# Mutating a minibinder against a Haloarcula RelE/ParE family toxin

The target is a type II toxin-antitoxin system RelE/ParE family toxin from Haloarcula.

Target sequence: MVGFEYSSRAVEWLETADKTAREQVRSKIEGIRSRSREPFYEPDHFLEPYTNSPYYKIKAGQYRLVVDWRKRDDGEDVFFVRTIGHRDGFYSP

Starting binder: SVAEFRRRQNEYVLEVLVDPDSGASRADRREFARLYVAANPDPGDPVKRRAFEEFAERLRRERRRRRR

Modelled complex:
Amino acid sequence: MVGFEYSSRAVEWLETADKTAREQVRSKIEGIRSRSREPFYEPDHFLEPYTNSPYYKIKAGQYRLVVDWRKRDDGEDVFFVRTIGHRDGFYSP
Amino acid sequence: SVAEFRRRQNEYVLEVLVDPDSGASRADRREFARLYVAANPDPGDPVKRRAFEEFAERLRRERRRRRR
Repeated sequence: MVGFEYSSRAVEWLETADKTAREQVRSKIEGIRSRSREPFYEPDHFLEPYTNSPYYKIKAGQYRLVVDWRKRDDGEDVFFVRTIGHRDGFYSP
Repeated sequence: SVAEFRRRQNEYVLEVLVDPDSGASRADRREFARLYVAANPDPGDPVKRRAFEEFAERLRRERRRRRR
């Protein structure tokens, strides 16, 4: 099963995001969480490499989540959301 | 444990910030985010954890009343 965790930057983005952005992000997160409860799922099925980094991207409609894929001691996969941004470029401060 | 706190924390984020129909006011979302951020860098600080959890539970109770 995949758990999501959120950086402070990701939470700040979510706090200010409009309804459409939140709908697209919610849909992807809940979709991944639901599919990750199935037997024999593969966590990397949800992930694309993020160029020249140890991180991954998740596509959520017009938005992208940059995640750090972690494994807890109990074997649970965690997608730690580092940043969220629009596909044409991530949000600027 | 810290792991259990993080799991509860993440469910609160889904309920308050990610759900577009959460019903949380703009001010409540801002305060939720502030308390979340304050609790993150001090994993051994029970005062900050308690403040976050009390606020998040209040919002959860208010959400349940509106939805039920």

All structures and binding effects described here come from computation, not from experiment.

## Trial 1: A3E + V13I + D28E

In the binder's first helix, Ala3 grazes target Arg72 and Val13 rests on target Tyr6. Asp28, in the second helix, has no lasting contact. The combination is predicted to be very harmful, so the starting design remains the parent sequence. Ile13 still meets Tyr6, and neither glutamate finds a partner. Binder Asn10 stops packing on target Phe4, but no single mutation can be blamed.

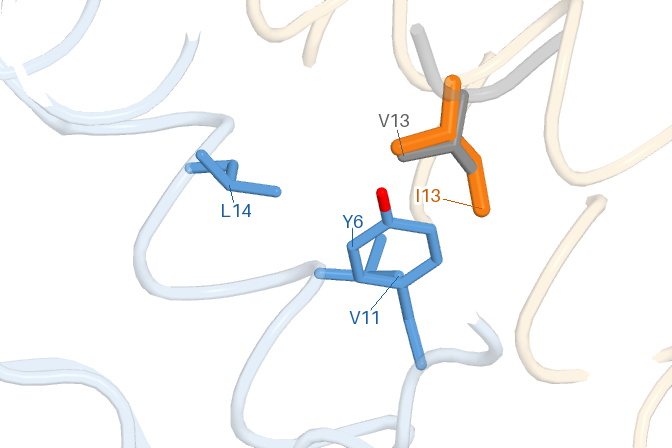
V13I beside target Tyr6, Val11 and Leu14, with the old side chain gray, the new one orange and target residues blue. These views use one predicted model apiece and draw its polar contacts as dashes; the text counts only contacts that most of the models share.

## Trial 2: A3E

This time only Ala3, at the fringe of target Arg72, changes. The mutation is predicted to be harmful and is dropped. Glu3 forms no salt bridge and only brushes the arginine, while binder Arg7 moves away from it. These contacts do not explain the loss.

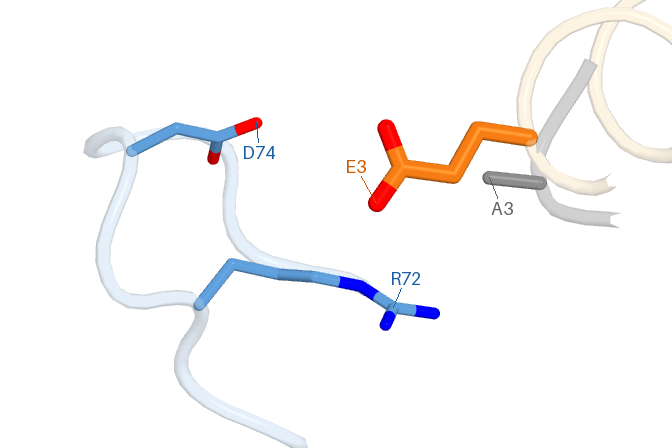
A3E with target Arg72 and Asp74.

## Trial 3: V13I + D19N + V37I

Binder Val13 lies against target Tyr6, and Val37, in the second helix, against target Ser8. In the loop between the helices, Asp19 forms a salt bridge with target Arg26 and a hydrogen bond from its own backbone to target Arg22. The set is predicted to be very harmful and is discarded. Ile13 keeps its contact and Ile37 adds target Glu12, but Asn19 merely packs on Arg26. Binder Asp21 also loses its salt bridge to target Lys19, so weaker loop attraction is a plausible cause.

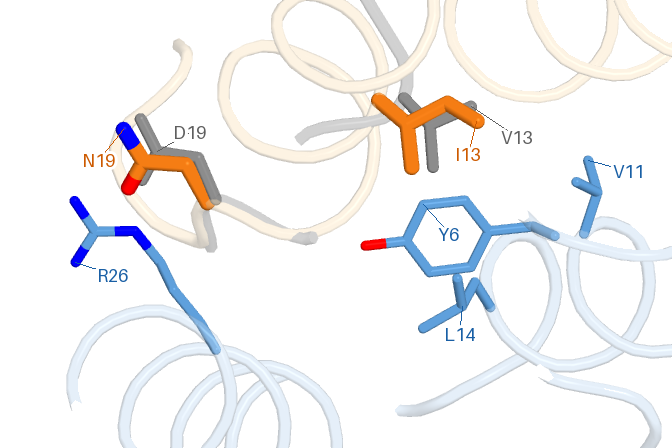
V13I and D19N with target Tyr6, Val11, Leu14 and Arg26.

## Trial 4: L14N + V18T + P20R

Binder Leu14 leans on target Arg33, Val18 on target Leu14 and Arg26, and the loop's Pro20 on target Lys19 and Glu23. Replacing all three is predicted to be strongly harmful, and the parent sequence stays. Asn14 hydrogen-bonds to target Tyr6 but leaves Arg33, Thr18 retains only target Leu14, and Arg20 hardly reaches Arg26. The polar replacements probably give up too much nonpolar packing.

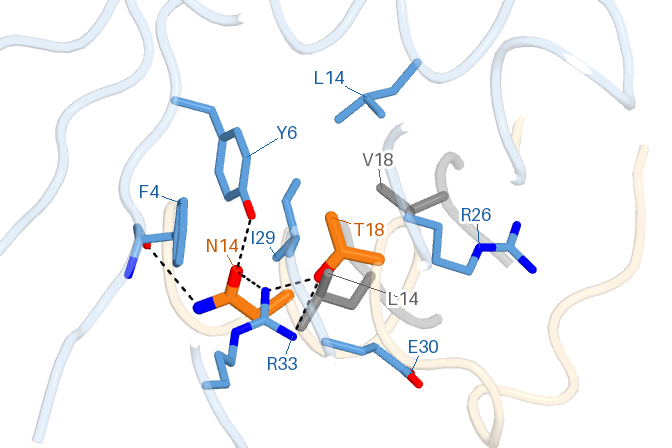
V18T and L14N with target residues including Tyr6, Leu14, Arg26 and Arg33.

## Trial 5: D19N

This mutation removes the charge from binder Asp19, the partner of target Arg22 and Arg26, while preserving its shape. It is predicted to be harmful and is not kept. Asn19 only skims Arg26, and the backbone hydrogen bond to Arg22 passes to binder Leu17. A negative charge likely suits this arginine-rich patch better than a neutral amide.

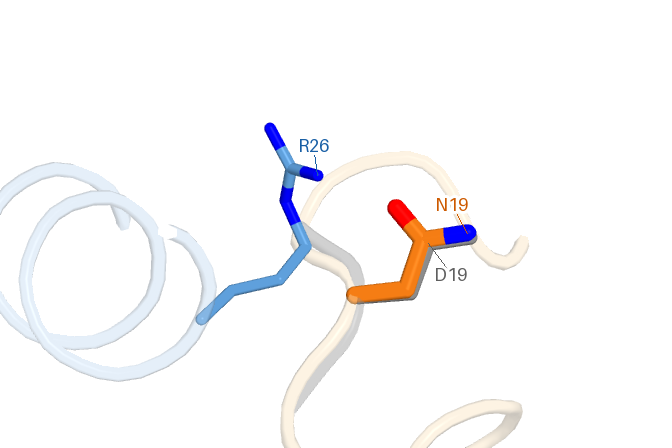
D19N beside target Arg26.

## Trial 6: P41D

Pro41, at the end of the binder's second helix, makes no steady contact with the target. Aspartate here is predicted to be helpful, and P41D enters the parent sequence. Asp41 hydrogen-bonds to target Ser8, and the backbone of binder Leu17 gains a bond to target Arg22. The carboxylate may help by accepting a hydrogen bond that proline's ring cannot.

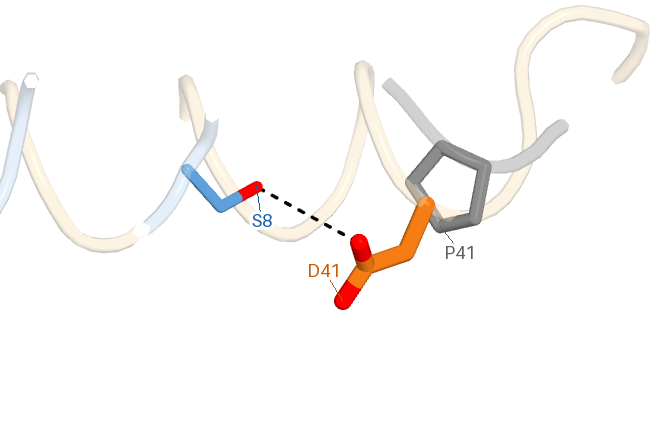
P41D beside target Ser8.

## Trial 7: V18E + A33G

Binder Val18 sits against target Leu14 and Arg26, while Ala33, in the second helix, touches target Glu15. The pair is predicted to be severely harmful and is rejected. The model finds no reliable placement for this binder, so its contacts cannot be read. A charge beside a leucine may be costly, and glycine may loosen the helix.

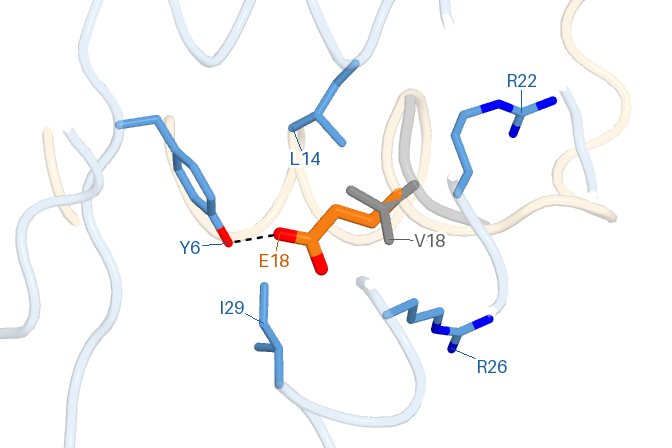
V18E with target residues including Leu14, Arg22 and Arg26.

## Trial 8: V13F + D21M + R64E

Binder Val13 contacts only target Tyr6, loop residue Asp21 now just grazes target Lys19, and Arg64, in the third helix, has no partner. Together the mutations are predicted to be helpful, and all three are carried forward. Phe13 spans target Tyr6, Val11 and Leu14, whereas Met21 and Glu64 make no lasting contact. Binder Arg30 also gains a salt bridge to target Glu15. Fuller coverage of the hydrophobic patch is the likeliest explanation, though this trial does not isolate it.

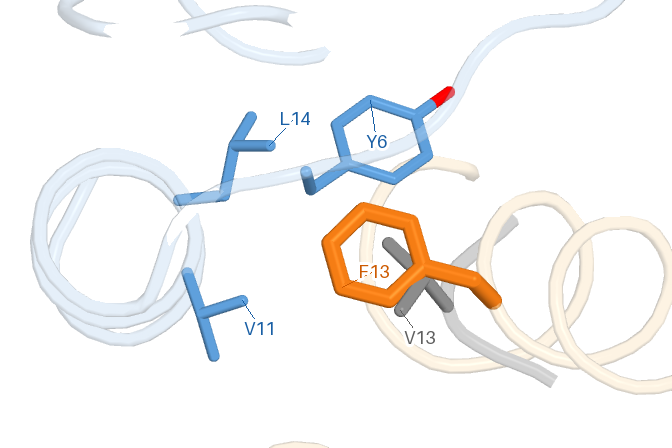
V13F with target Tyr6, Val11 and Leu14.

## Trial 9: E15L + V37I

Glu15 of the binder's first helix has no steady target contact, and binder Val37 rests on target Ser8 and Val11. This pair is predicted to be helpful and joins the parent sequence. Leu15 stays out of contact, while Ile37 extends to target Glu12. Binder Tyr36 loses its hydrogen bond to the backbone of target Tyr6. Extra packing may outweigh that loss, but either mutation could be responsible.

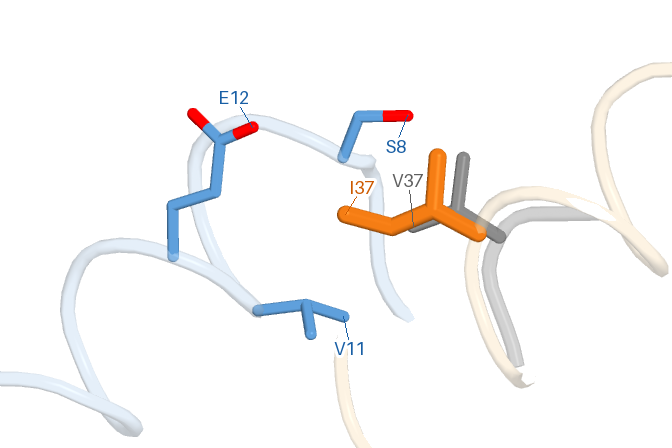
V37I with target Ser8, Val11 and Glu12.

## Trial 10: Q9L + E11D

In the binder's first helix, Gln9 has no target partner and Glu11 forms a salt bridge with target Arg33. Changing both is predicted to be very harmful, so neither mutation is kept. Asp11 preserves the bridge and Leu9 makes no contact. Elsewhere, binder Arg29 loses its hydrogen bond to the backbone of target Leu14, and Ile37 leaves target Glu12. The effect may be indirect, through a shift of the second helix.

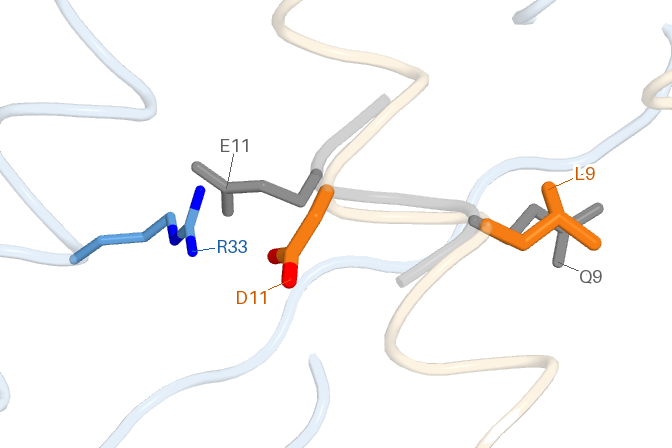
E11D and Q9L, with target Arg33.

## Trial 11: F13I + D19N

Binder Phe13 covers target Tyr6, Val11 and Leu14. Asp19 now packs on target Arg26 and bonds through its backbone to target Arg22, close to the like charge of target Glu23. The double mutation is predicted to be strongly harmful and is discarded. Ile13 reaches only Tyr6, and Asn19 only Arg26. New hydrogen bonds from binder Asn40 and Asp41 to target Ser8 apparently cannot compensate.

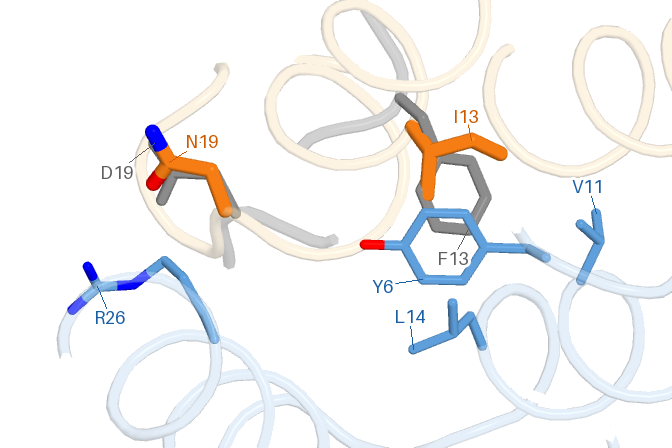
F13I and D19N with target Tyr6, Val11, Leu14 and Arg26.

## Trial 12: E11D + R26A

Binder Glu11 pairs with target Arg33, while the binder's own Arg26, in the second helix, has no steady contact. These mutations are predicted to be harmless but bring no gain, so the parent sequence stands. Asp11 holds the salt bridge and Ala26 remains unpartnered. The shorter acid seems adequate, which points to Q9L, alone or in combination, as the trouble in trial 10.

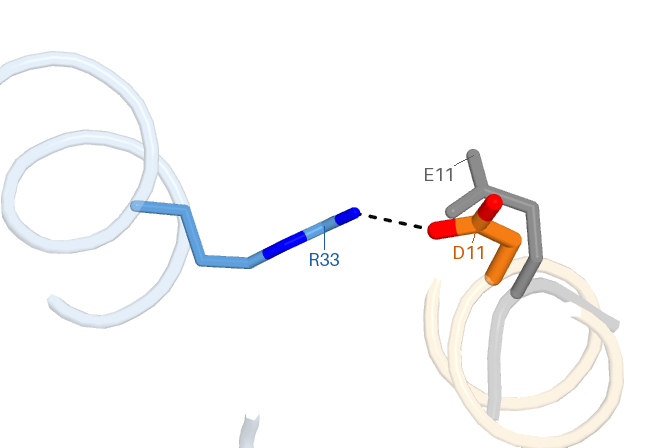
E11D beside target Arg33.

## Trial 13: A3E + V47G

Neither Ala3 nor third-helix Val47 steadily touches the target in the current binder. The swap is predicted to be harmless, with no advantage, and is not adopted. Glu3 brushes target Arg72 and Gly47 makes no contact. Since A3E alone was unfavorable earlier, its effect may depend on the surrounding sequence.

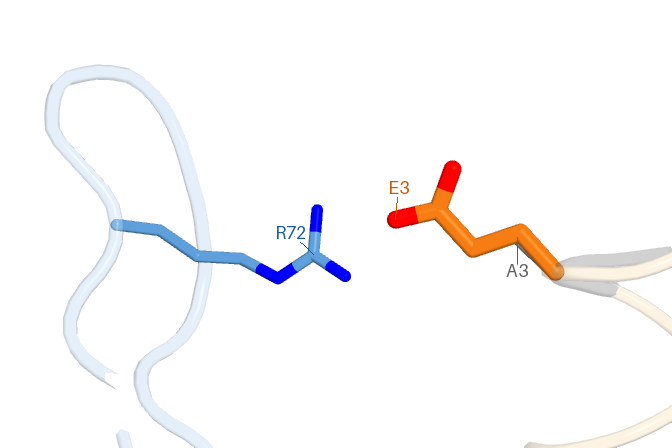
A3E beside target Arg72.

## Trial 14: V18E + I37Y

Binder Val18 contacts target Leu14 and Arg26, and Ile37 fits against target Ser8, Val11 and Glu12. A severely harmful effect is predicted, and the parent sequence is retained. No trustworthy bound arrangement emerges. V18E is the common suspect with trial 7, although the bulky tyrosine could also crowd the target's helix.

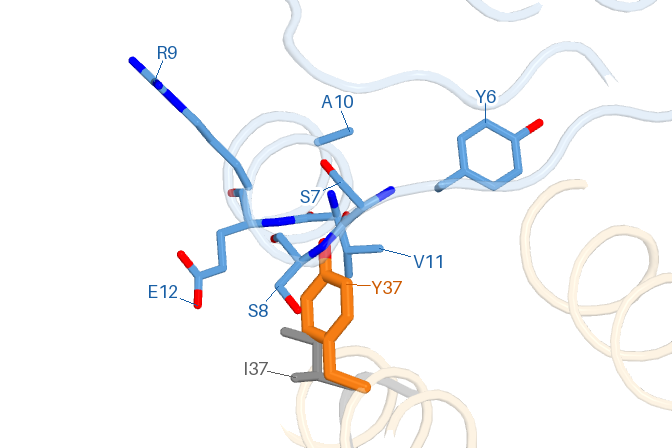
I37Y, with the variant overlaid on the parent sequence's pose, beside target residues including Ser8, Val11 and Glu12.

## Trial 15: F13I

Only binder Phe13 changes, where its ring lies across target Tyr6, Val11 and Leu14. On its own, the mutation is predicted to be very harmful, and phenylalanine stays. Ile13 touches just Tyr6, and binder Ile37 loses target Val11. Isoleucine is hydrophobic too, so the ring's breadth and reach are probably what matter. This supports V13F as a source of the gain in trial 8.

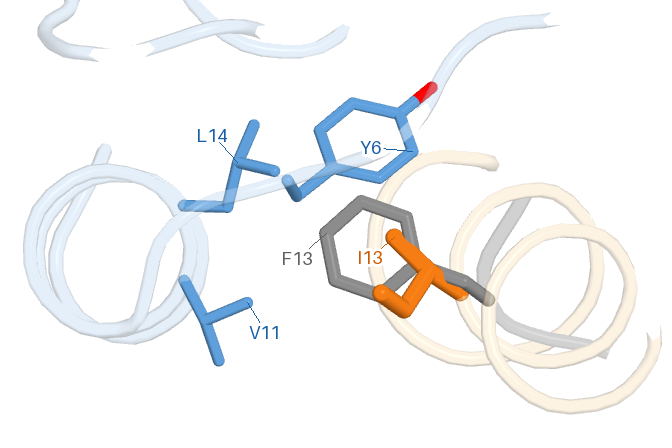
F13I with target Tyr6, Val11 and Leu14.

## Trial 16: A3E + D19N + R26A

Binder Ala3 and Arg26 lack steady contacts, whereas Asp19 engages target Arg22 and Arg26. The trio is predicted to be strongly harmful and is dropped. Glu3 and Ala26 find no partners, and Asn19 keeps only its packing on target Arg26. Binder Arg29 again loses its backbone partner, target Leu14. D19N is the leading suspect, because the other mutations were each tolerated in other pairings on this parent sequence.

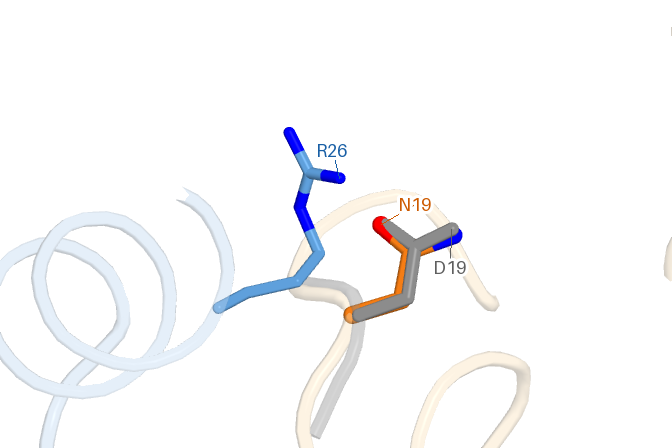
D19N beside target Arg26.

## Trial 17: F13I + D19N + M21D

Binder Phe13 covers the target's hydrophobic patch, Asp19 meets target Arg22 and Arg26, and Met21 has no partner. This set is predicted to be very harmful, leaving the parent sequence unchanged. Asp21 restores the salt bridge to target Lys19, but Ile13 misses target Val11 and Asn19 loses the bond to Arg22. The recovered bridge seems unable to offset two mutations that are each unfavorable alone.

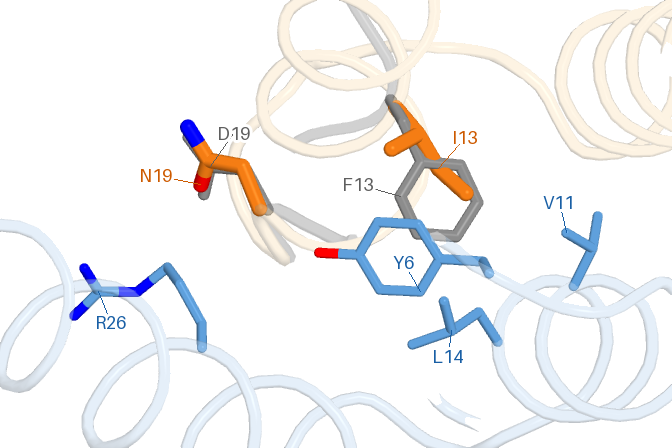
F13I and D19N with target Tyr6, Val11, Leu14 and Arg26.

## The final design

The best design comes from trial 9 and carries V13F + E15L + D21M + V37I + P41D + R64E. It is predicted to bind far better than the starting binder.

Final sequence: SVAEFRRRQNEYFLLVLVDPMSGASRADRREFARLYIAANDDPGDPVKRRAFEEFAERLRRERERRRR

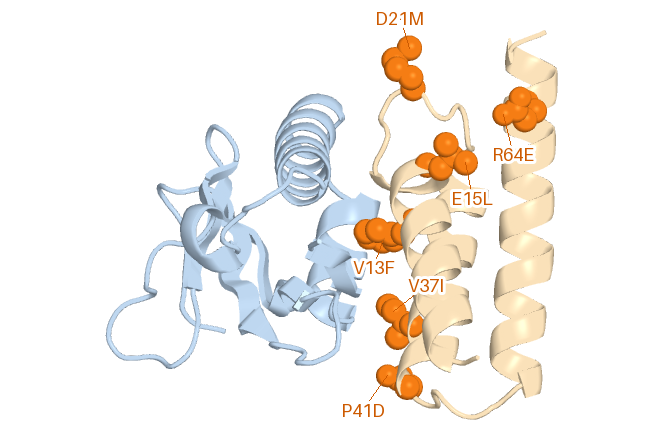
The final complex, with the target pale blue, the binder pale orange and the side chains that differ from the start as orange spheres.

## What this target wants from a binder

The predictions favor broad hydrophobic coverage of target Tyr6, Val11 and Leu14, with phenylalanine at binder position 13 as the best-supported choice. Around it, binder Leu14, Leu17, Val18 and Tyr36 supply further packing, and Ile37 fits against target Ser8, Val11 and Glu12.

At the polar edges, they favor binder Asp19 near target Arg22 and Arg26, and either acid at position 11 facing target Arg33. Binder Asn10 hydrogen-bonds to the backbone of target Phe4, and Arg29 to that of target Leu14 and Glu15. Asp41 is also favored, although its bond to target Ser8 does not persist in the final model.

The clearest things to avoid are isoleucine in place of Phe13 and asparagine in place of Asp19. Polar or charged replacements at binder positions 14 and 18 also look unfavorable, though they were tried only alongside other mutations.